The binder, a nanobody, covers a surface made of a helix, neighboring strands and several loops on a mobile element protein from Candidatus Enterovibrio escacola. All structures and binding effects here come from computation, not measurement.

Target sequence: METFTLDIDNAPNVRFTGERVANAASFDNQSIGSSYNGQTGRWTELSLYKTKGGKFICHQVGRTRRQDERDRFSGKVSETLEEVKEFFGHRWLSKELYAEASIDDVVEVE

Starting nanobody: QVQLVETGGGLVQPGGSLRLSCTASGFSLSTYPTTWYRQAPGKQRELVAVISPLAIYINYTDSVRGRFTISRDNTKNMVYLQMNSLKPEDTAVYYCNVVSGDSWGQGTQVTVSS

This is the structural model for those sequences.
């Protein structure tokens, strides 16, 4: 168990005792195609925490190496896994996060 | 103390195959996405292939799609690039790196020539 203080843009910082359950980071590019290099100087880091009290903390950081930009921070305190999935979504990066956290990203269909 | 090591390069005839390997000392590759880059003399470094930590996402630059295959073996702390149907324009120094991009190995030379 560890105490964390997370930055969130335009919101109070979030402080809790708990543990990081999973993290995932994207590539330094928007997409890979016919472009020569593809590097943008930007990538996304996702983190999921579980608090001592049983809540989830969702955190996303838009990282940048560009001189005229700042990292972007967003996050949410979530009570349920459904709220966690609503925050992170269902892109490949989120699916990497869910797999590490042992969260099933499944819709049951009859 | 973090160091990336590329191996498996060499001289090969057009149409031949090589398998490049990437490993790291001082950290585990299994927690990071890994990218292969290449740089030919006098040219800028270019992306070749990417693989996410759990291989859920894999992609390639157009010029190698269908000929190169990126893979990983997390139990051995290894990422591979299988290169088939090699062409003279694939001649370059090949590097592996992680998303943060700040630590480069020496690379491994691939030369495709008659």
């Amino acid at each position: 168990m560890e105490t964390f203080t997370l930055d969130i843009d335009n919101a109070p910082n979030v402080r809790f005792t708990g543990e990081r359950v999973a993290n995932a980071a994207s590539f330094d590019n928007q997409s890979i195609g016919s472009s020569y290099n593809g590097q943008t100087g930007r990538w996304t880091e996702l983190s999921l925490y579980k608090t001592k009290g049983g809540k989830f903390i969702c955190h996303q950081v838009g990282r940048t190496r560009r001189q005229d930009e700042r990292d972007r921070f967003s996050g949410k305190v979530s009570e349920t896994l459904e709220e966690v999935k609503e925050f992170f979504g269902h892109r490949w990066l989120s699916k990497e996060l869910y797999a590490e956290a042992s969260i099933d990203d499944v819709v049951e269909v009859e | 103390q973090v160091q990336l090591v590329e191996t498996g390069g060499g001289l090969v005839q057009p149409g031949g195959s090589l398998r490049l390997s990437c490993t790291a000392s001082g950290f585990s590759l299994s927690t990071y996405p890994t990218t292969w880059y290449r740089q030919a003399p006098g040219k800028q470094r270019e992306l070749v292939a990417v693989i996410s930590p759990l291989a859920i996402y894999i992609n390639y630059t157009d010029s190698v799609r269908g000929r190169f295959t990126i893979s990983r073996d997390n139990t051995k702390n290894m990422v591979y690039l299988q290169m088939n149907s090699l062409k003279p324009e694939d001649t370059a120094v090949y590097y592996c790196n992680v998303v943060s991009g700040d630590s480069w190995g020496q690379g491994t030379q691939v030369t495709v020539s008659s």

Residues are numbered sequentially along each chain, not by an antibody scheme. Every mutation is made in the nanobody, on the current lead, meaning the best design so far.

## Arginine at 53

Does P53R help predicted binding? Yes, it improves it greatly. The starting design has no reliable pose, but now R53, in CDR2, forms a salt bridge with target E100 and a backbone hydrogen bond to target E96. A positive charge, and the backbone NH that proline lacks, probably suit this acidic helix. This variant becomes the current lead.

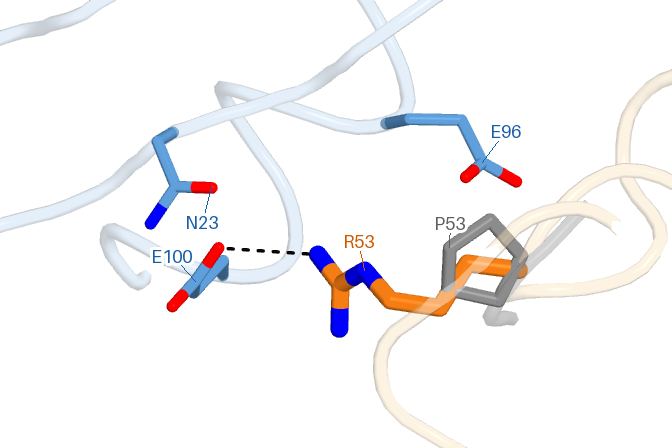
P53R beside target N23, E96 and E100, with the old side chain gray, the new one orange and target residues blue. Throughout, dashed lines are the polar contacts of just the one model drawn; the text goes by what most predictions agree on, which may be fewer bonds.

## Isoleucine at 35

Would ordering T35I give a better binder? No, the prediction is a far worse one. T35, in CDR1, hydrogen-bonds to target N29, whereas the variant finds no dependable pose. Isoleucine may be too bulky or too nonpolar here.

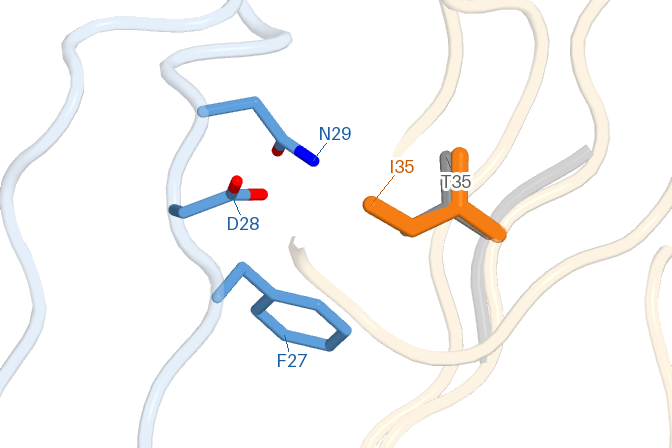
T35I laid onto the current lead's pose, near target F27, D28 and N29.

## Changes in CDR1 and CDR2

How does P33F+T34Y+Y57V compare with the current lead in predicted affinity? It falls far short, with no convincing pose. In the lead, P33 rests against target A25 and F27, T34 grazes F27, and Y57 lies against target F27 and W92. Reshaping this hydrophobic fit probably hurts, but no single mutation can be blamed.

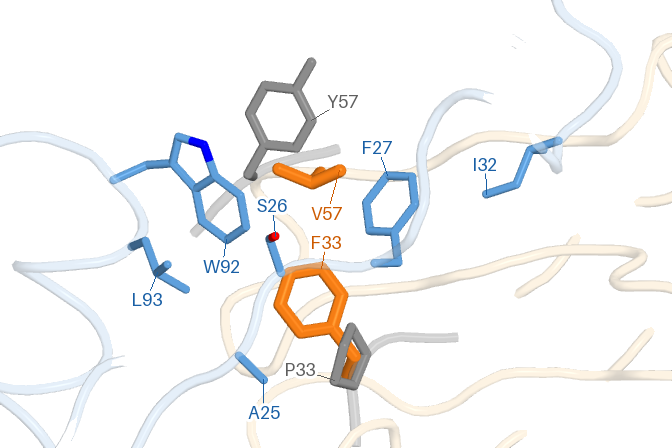
P33F and Y57V near target A25, F27 and W92.

## Arginine at 57

Briefly, what does Y57R do to modelled binding? It impairs it severely, and the pose becomes uncertain. Charged, flexible arginine is presumably a poor substitute for a ring against target F27 and W92.

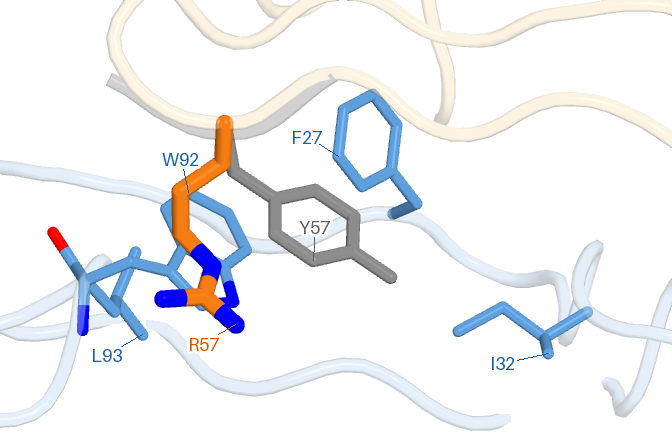
Y57R laid onto the current lead's pose, near target F27 and W92.

## Positions 53, 56 and 59

Does R53K+I56T+N59G leave predicted binding intact? Yes, and it improves it greatly. K53 keeps arginine's bonds to target E96 and E100 and adds hydrogen bonds to the side chain and backbone of target N23. I56 leaned on target K95 and E96, with a backbone bond to E96; T56 gives up the packing but still hydrogen-bonds to E96. G59 only brushes target I32, which N59 pressed against.

Elsewhere, binder L54 gains contact with target E100, while binder T35 and Y37 lose their hydrogen bonds to target N29, so those appear dispensable. The mutations share the credit, and all enter the current lead.

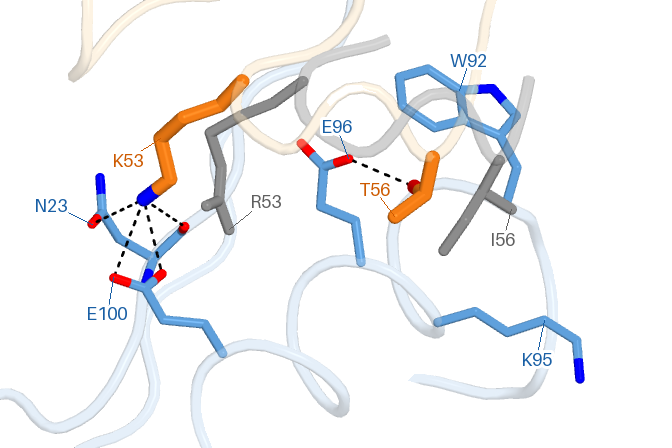
R53K and I56T near target N23, K95, E96 and E100.

## Asparagine at 54

Would L54N make a better binder? No, a much worse one is predicted. L54 lies along target E96, A99 and E100. Asparagine keeps the backbone bond and adds a hydrogen bond to E96, but loses that packing, and binder S52 loses contact with target W92. Covering the helix seems to matter more than an extra polar bond.

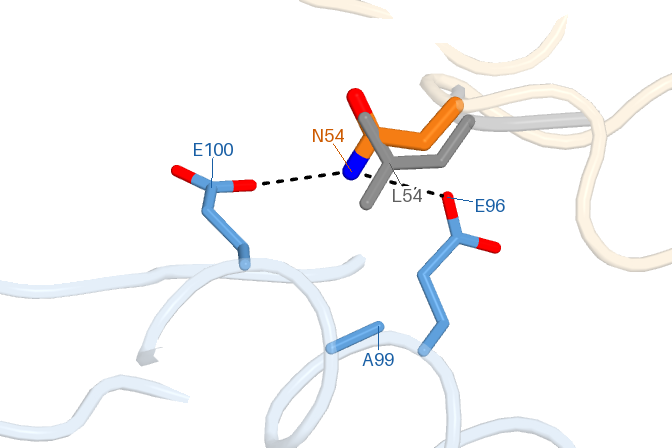
L54N beside target E96, A99 and E100.

## Aspartate at 101

How does G101D compare in computed affinity? It matches the current lead closely and is not kept. Like glycine, aspartate at this CDR3 position scarcely meets target R65. Binder D102 loses its salt bridge to R65 with no evident net cost.

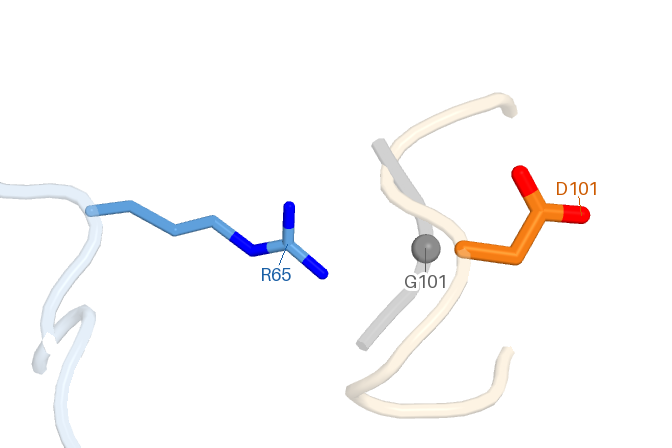
G101D near target R65.

## Phenylalanine at 59

What about G59F and predicted binding? It plainly impairs it. G59 skims target I32, but the ring finds no lasting partner, and binder V50 loses its contact with I32. The added bulk may disturb nearby packing.

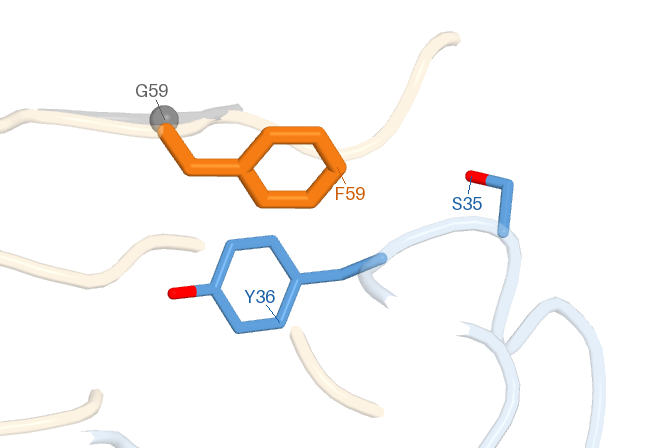
G59F near target S35 and Y36.

## Proline at 53

Does K53P leave modelled binding intact? No, it impairs it badly, leaving no trustworthy pose. Proline can supply neither lysine's hydrogen bonds to target N23 and E96 nor its salt bridge to target E100, which fits the starting design's behavior.

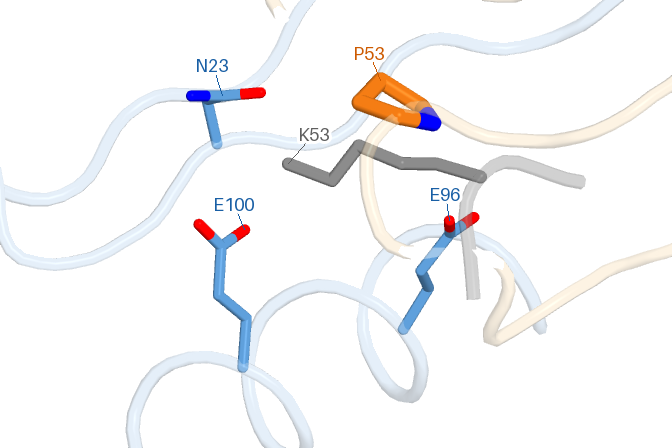
K53P near target N23, E96 and E100.

## Threonine at 99

Would ordering V99T give a better binder? No, the prediction is an equivalent one, so valine stays. Threonine, similar in shape, preserves the CDR3 contacts with target F27, D28 and W43 and the backbone bond to target R65. Its new hydrogen bond to the backbone of target S26 may only repay the cost of removing water from its hydroxyl.

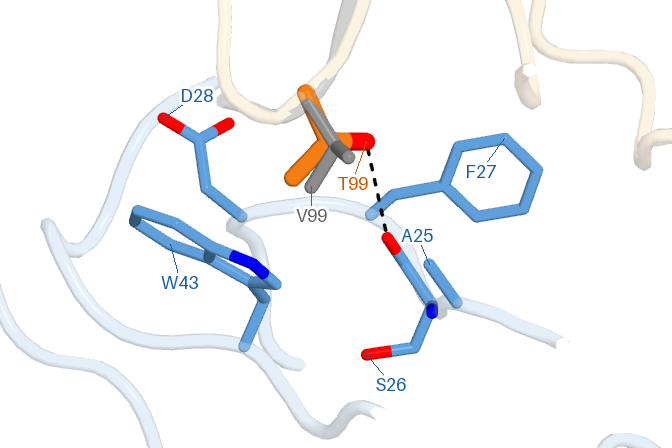
V99T among target S26, F27, D28 and W43.

## Positions 53, 58 and 59

Where does K53R+I58T+G59N stand in predicted affinity? It falls short of the current lead. Arginine keeps lysine's bonds except the one to the side chain of target N23. Position 58 has no steady partner either way, and N59 regains contact with target I32. The lost bond may contribute, but this variant does not isolate it.

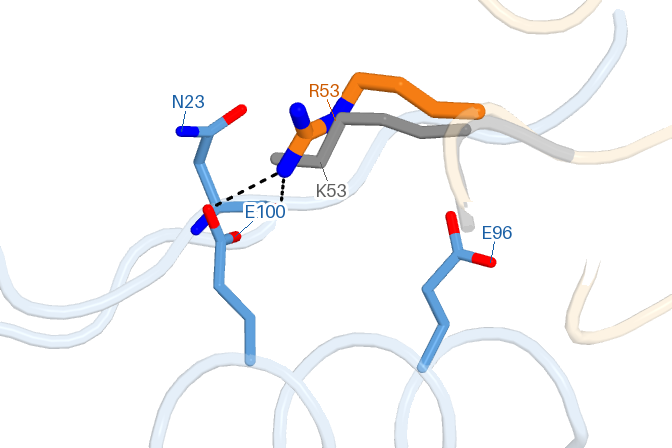
K53R beside target N23, E96 and E100.

## Histidine at 52

And S52H, what is its computed effect on binding? It impairs it heavily, and no clear pose emerges. S52 tucks against target W92 and hydrogen-bonds to target E96, in a space probably too tight for a ring.

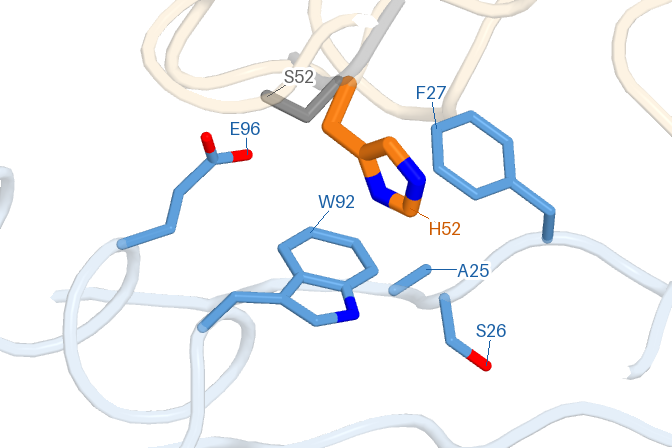
S52H laid onto the current lead's pose, near target F27, W92 and E96.

## Glutamine at 101

Does G101Q leave predicted binding intact? Yes, essentially untouched, and the current lead stands. Glutamine, like glycine, hardly reaches target R65. Binder Y57 gains contact with target I32, while binder V99 loses contact with target F27.

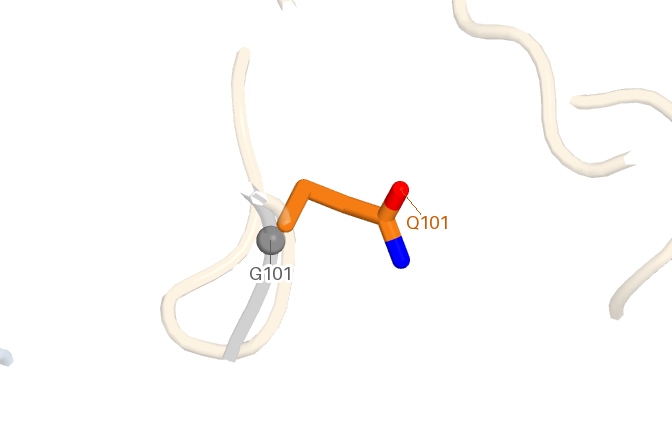
Close-up of G101Q, with no target residue near enough to be drawn.

## Arginine at 101

Would G101R make a better binder? Yes, a plainly better one is predicted, and it becomes the current lead. Arginine still only grazes target R65, though binder D102 now packs against R65 besides forming its salt bridge. The effect may be indirect, and the contacts do not fully explain it.

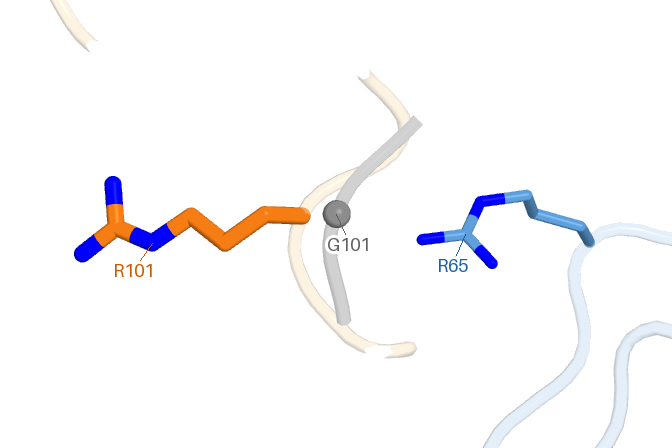
G101R near target R65.

## Changes in CDR2 and CDR3

How does Y57H+S100A+R101P compare in modelled affinity? It falls short of the current lead. H57 keeps tyrosine's contact with target W92 but loses target F27. A100 only brushes target W43, where serine sat snugly, and P101 stays as marginal as arginine. Binder L47 also loses target I32. Looser packing is a plausible cause, though the blame cannot be divided.

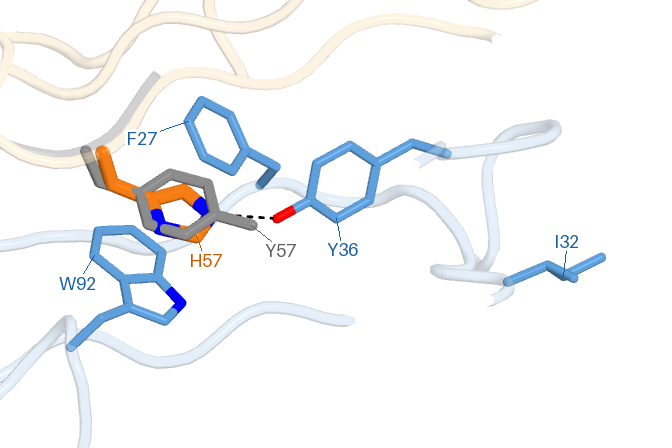
Y57H near target F27, I32 and W92.

## Positions 54, 56 and 59

Briefly, what does L54F+T56R+G59Q do to predicted binding? It impairs it sharply. F54 keeps leucine's contacts with target E96 and E100 but loses target A99. R56 lies against E96 and A99 without threonine's hydrogen bond to E96, and Q59 presses on target I32, which glycine only skimmed. Together, the larger side chains may fit less well.

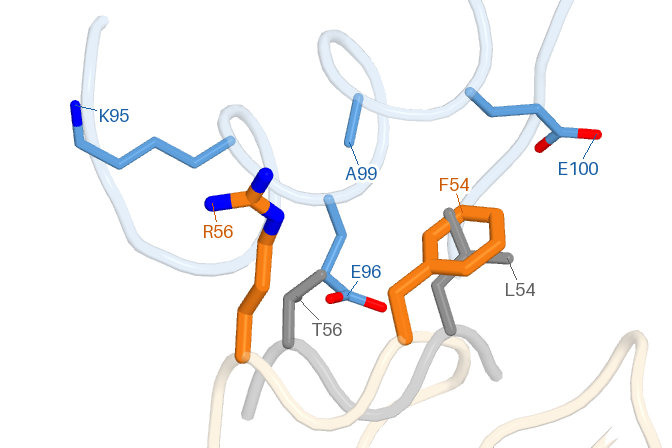
L54F and T56R beside target E96, A99 and E100.

## Changes across the CDRs

Does P33H+S52T+D102S leave computed binding intact? No, it impairs it greatly, and no reliable pose remains. The mutations replace P33 against target A25 and F27, S52 against target W92 and E96, and D102, the salt-bridge partner of target R65. Crowding or the lost charge could each be responsible.

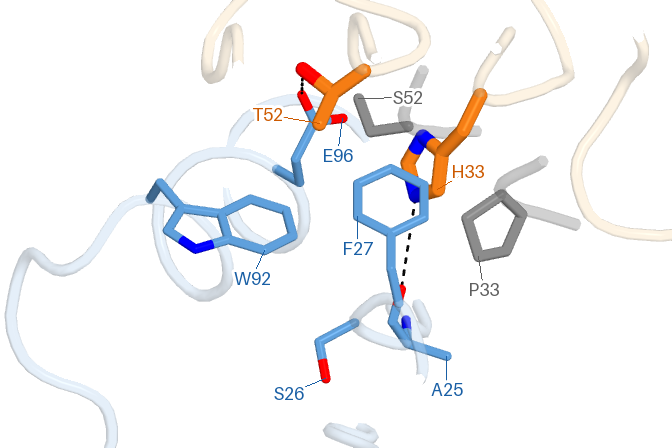
P33H and S52T near target A25, F27, W92 and E96.

## What this target wants

The best design overall carries P53K+I56T+N59G+G101R. It has a confidently modelled interface and is predicted to bind far better than the start.

Its sequence: QVQLVETGGGLVQPGGSLRLSCTASGFSLSTYPTTWYRQAPGKQRELVAVISKLATYIGYTDSVRGRFTISRDNTKNMVYLQMNSLKPEDTAVYYCNVVSRDSWGQGTQVTVSS

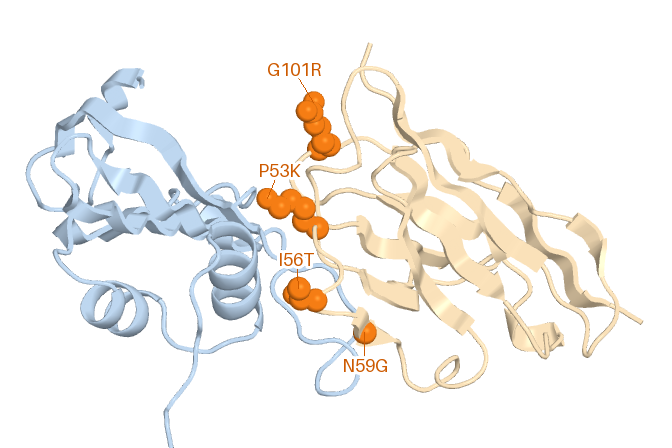
The final complex, with the target pale blue, the binder pale orange and side chains that differ from the start as orange spheres.

The predictions favor a CDR2 fitted to the target's acidic helix: a small serine at 52, a positive residue at 53, leucine at 54 and, with less direct evidence, threonine at 56. These engage target W92, E96, A99 and E100, and binder K53 also reaches target N23.

Beside the helix, they favor hydrophobic cover, with binder Y57 on target F27 and W92, supported by binder P33, L47 and V50 around target A25, F27 and I32. In CDR3, valine or threonine at 99 packs on target W43 alongside binder S100, and binder D102 pairs with target R65. Arginine does best of the residues tried at 101, despite minimal contact.

The predictions argue against proline at 53, asparagine at 54, arginine at 57, isoleucine at 35, and rings at 52 or 59. An added hydrogen bond does not by itself promise a gain, especially when it costs packing.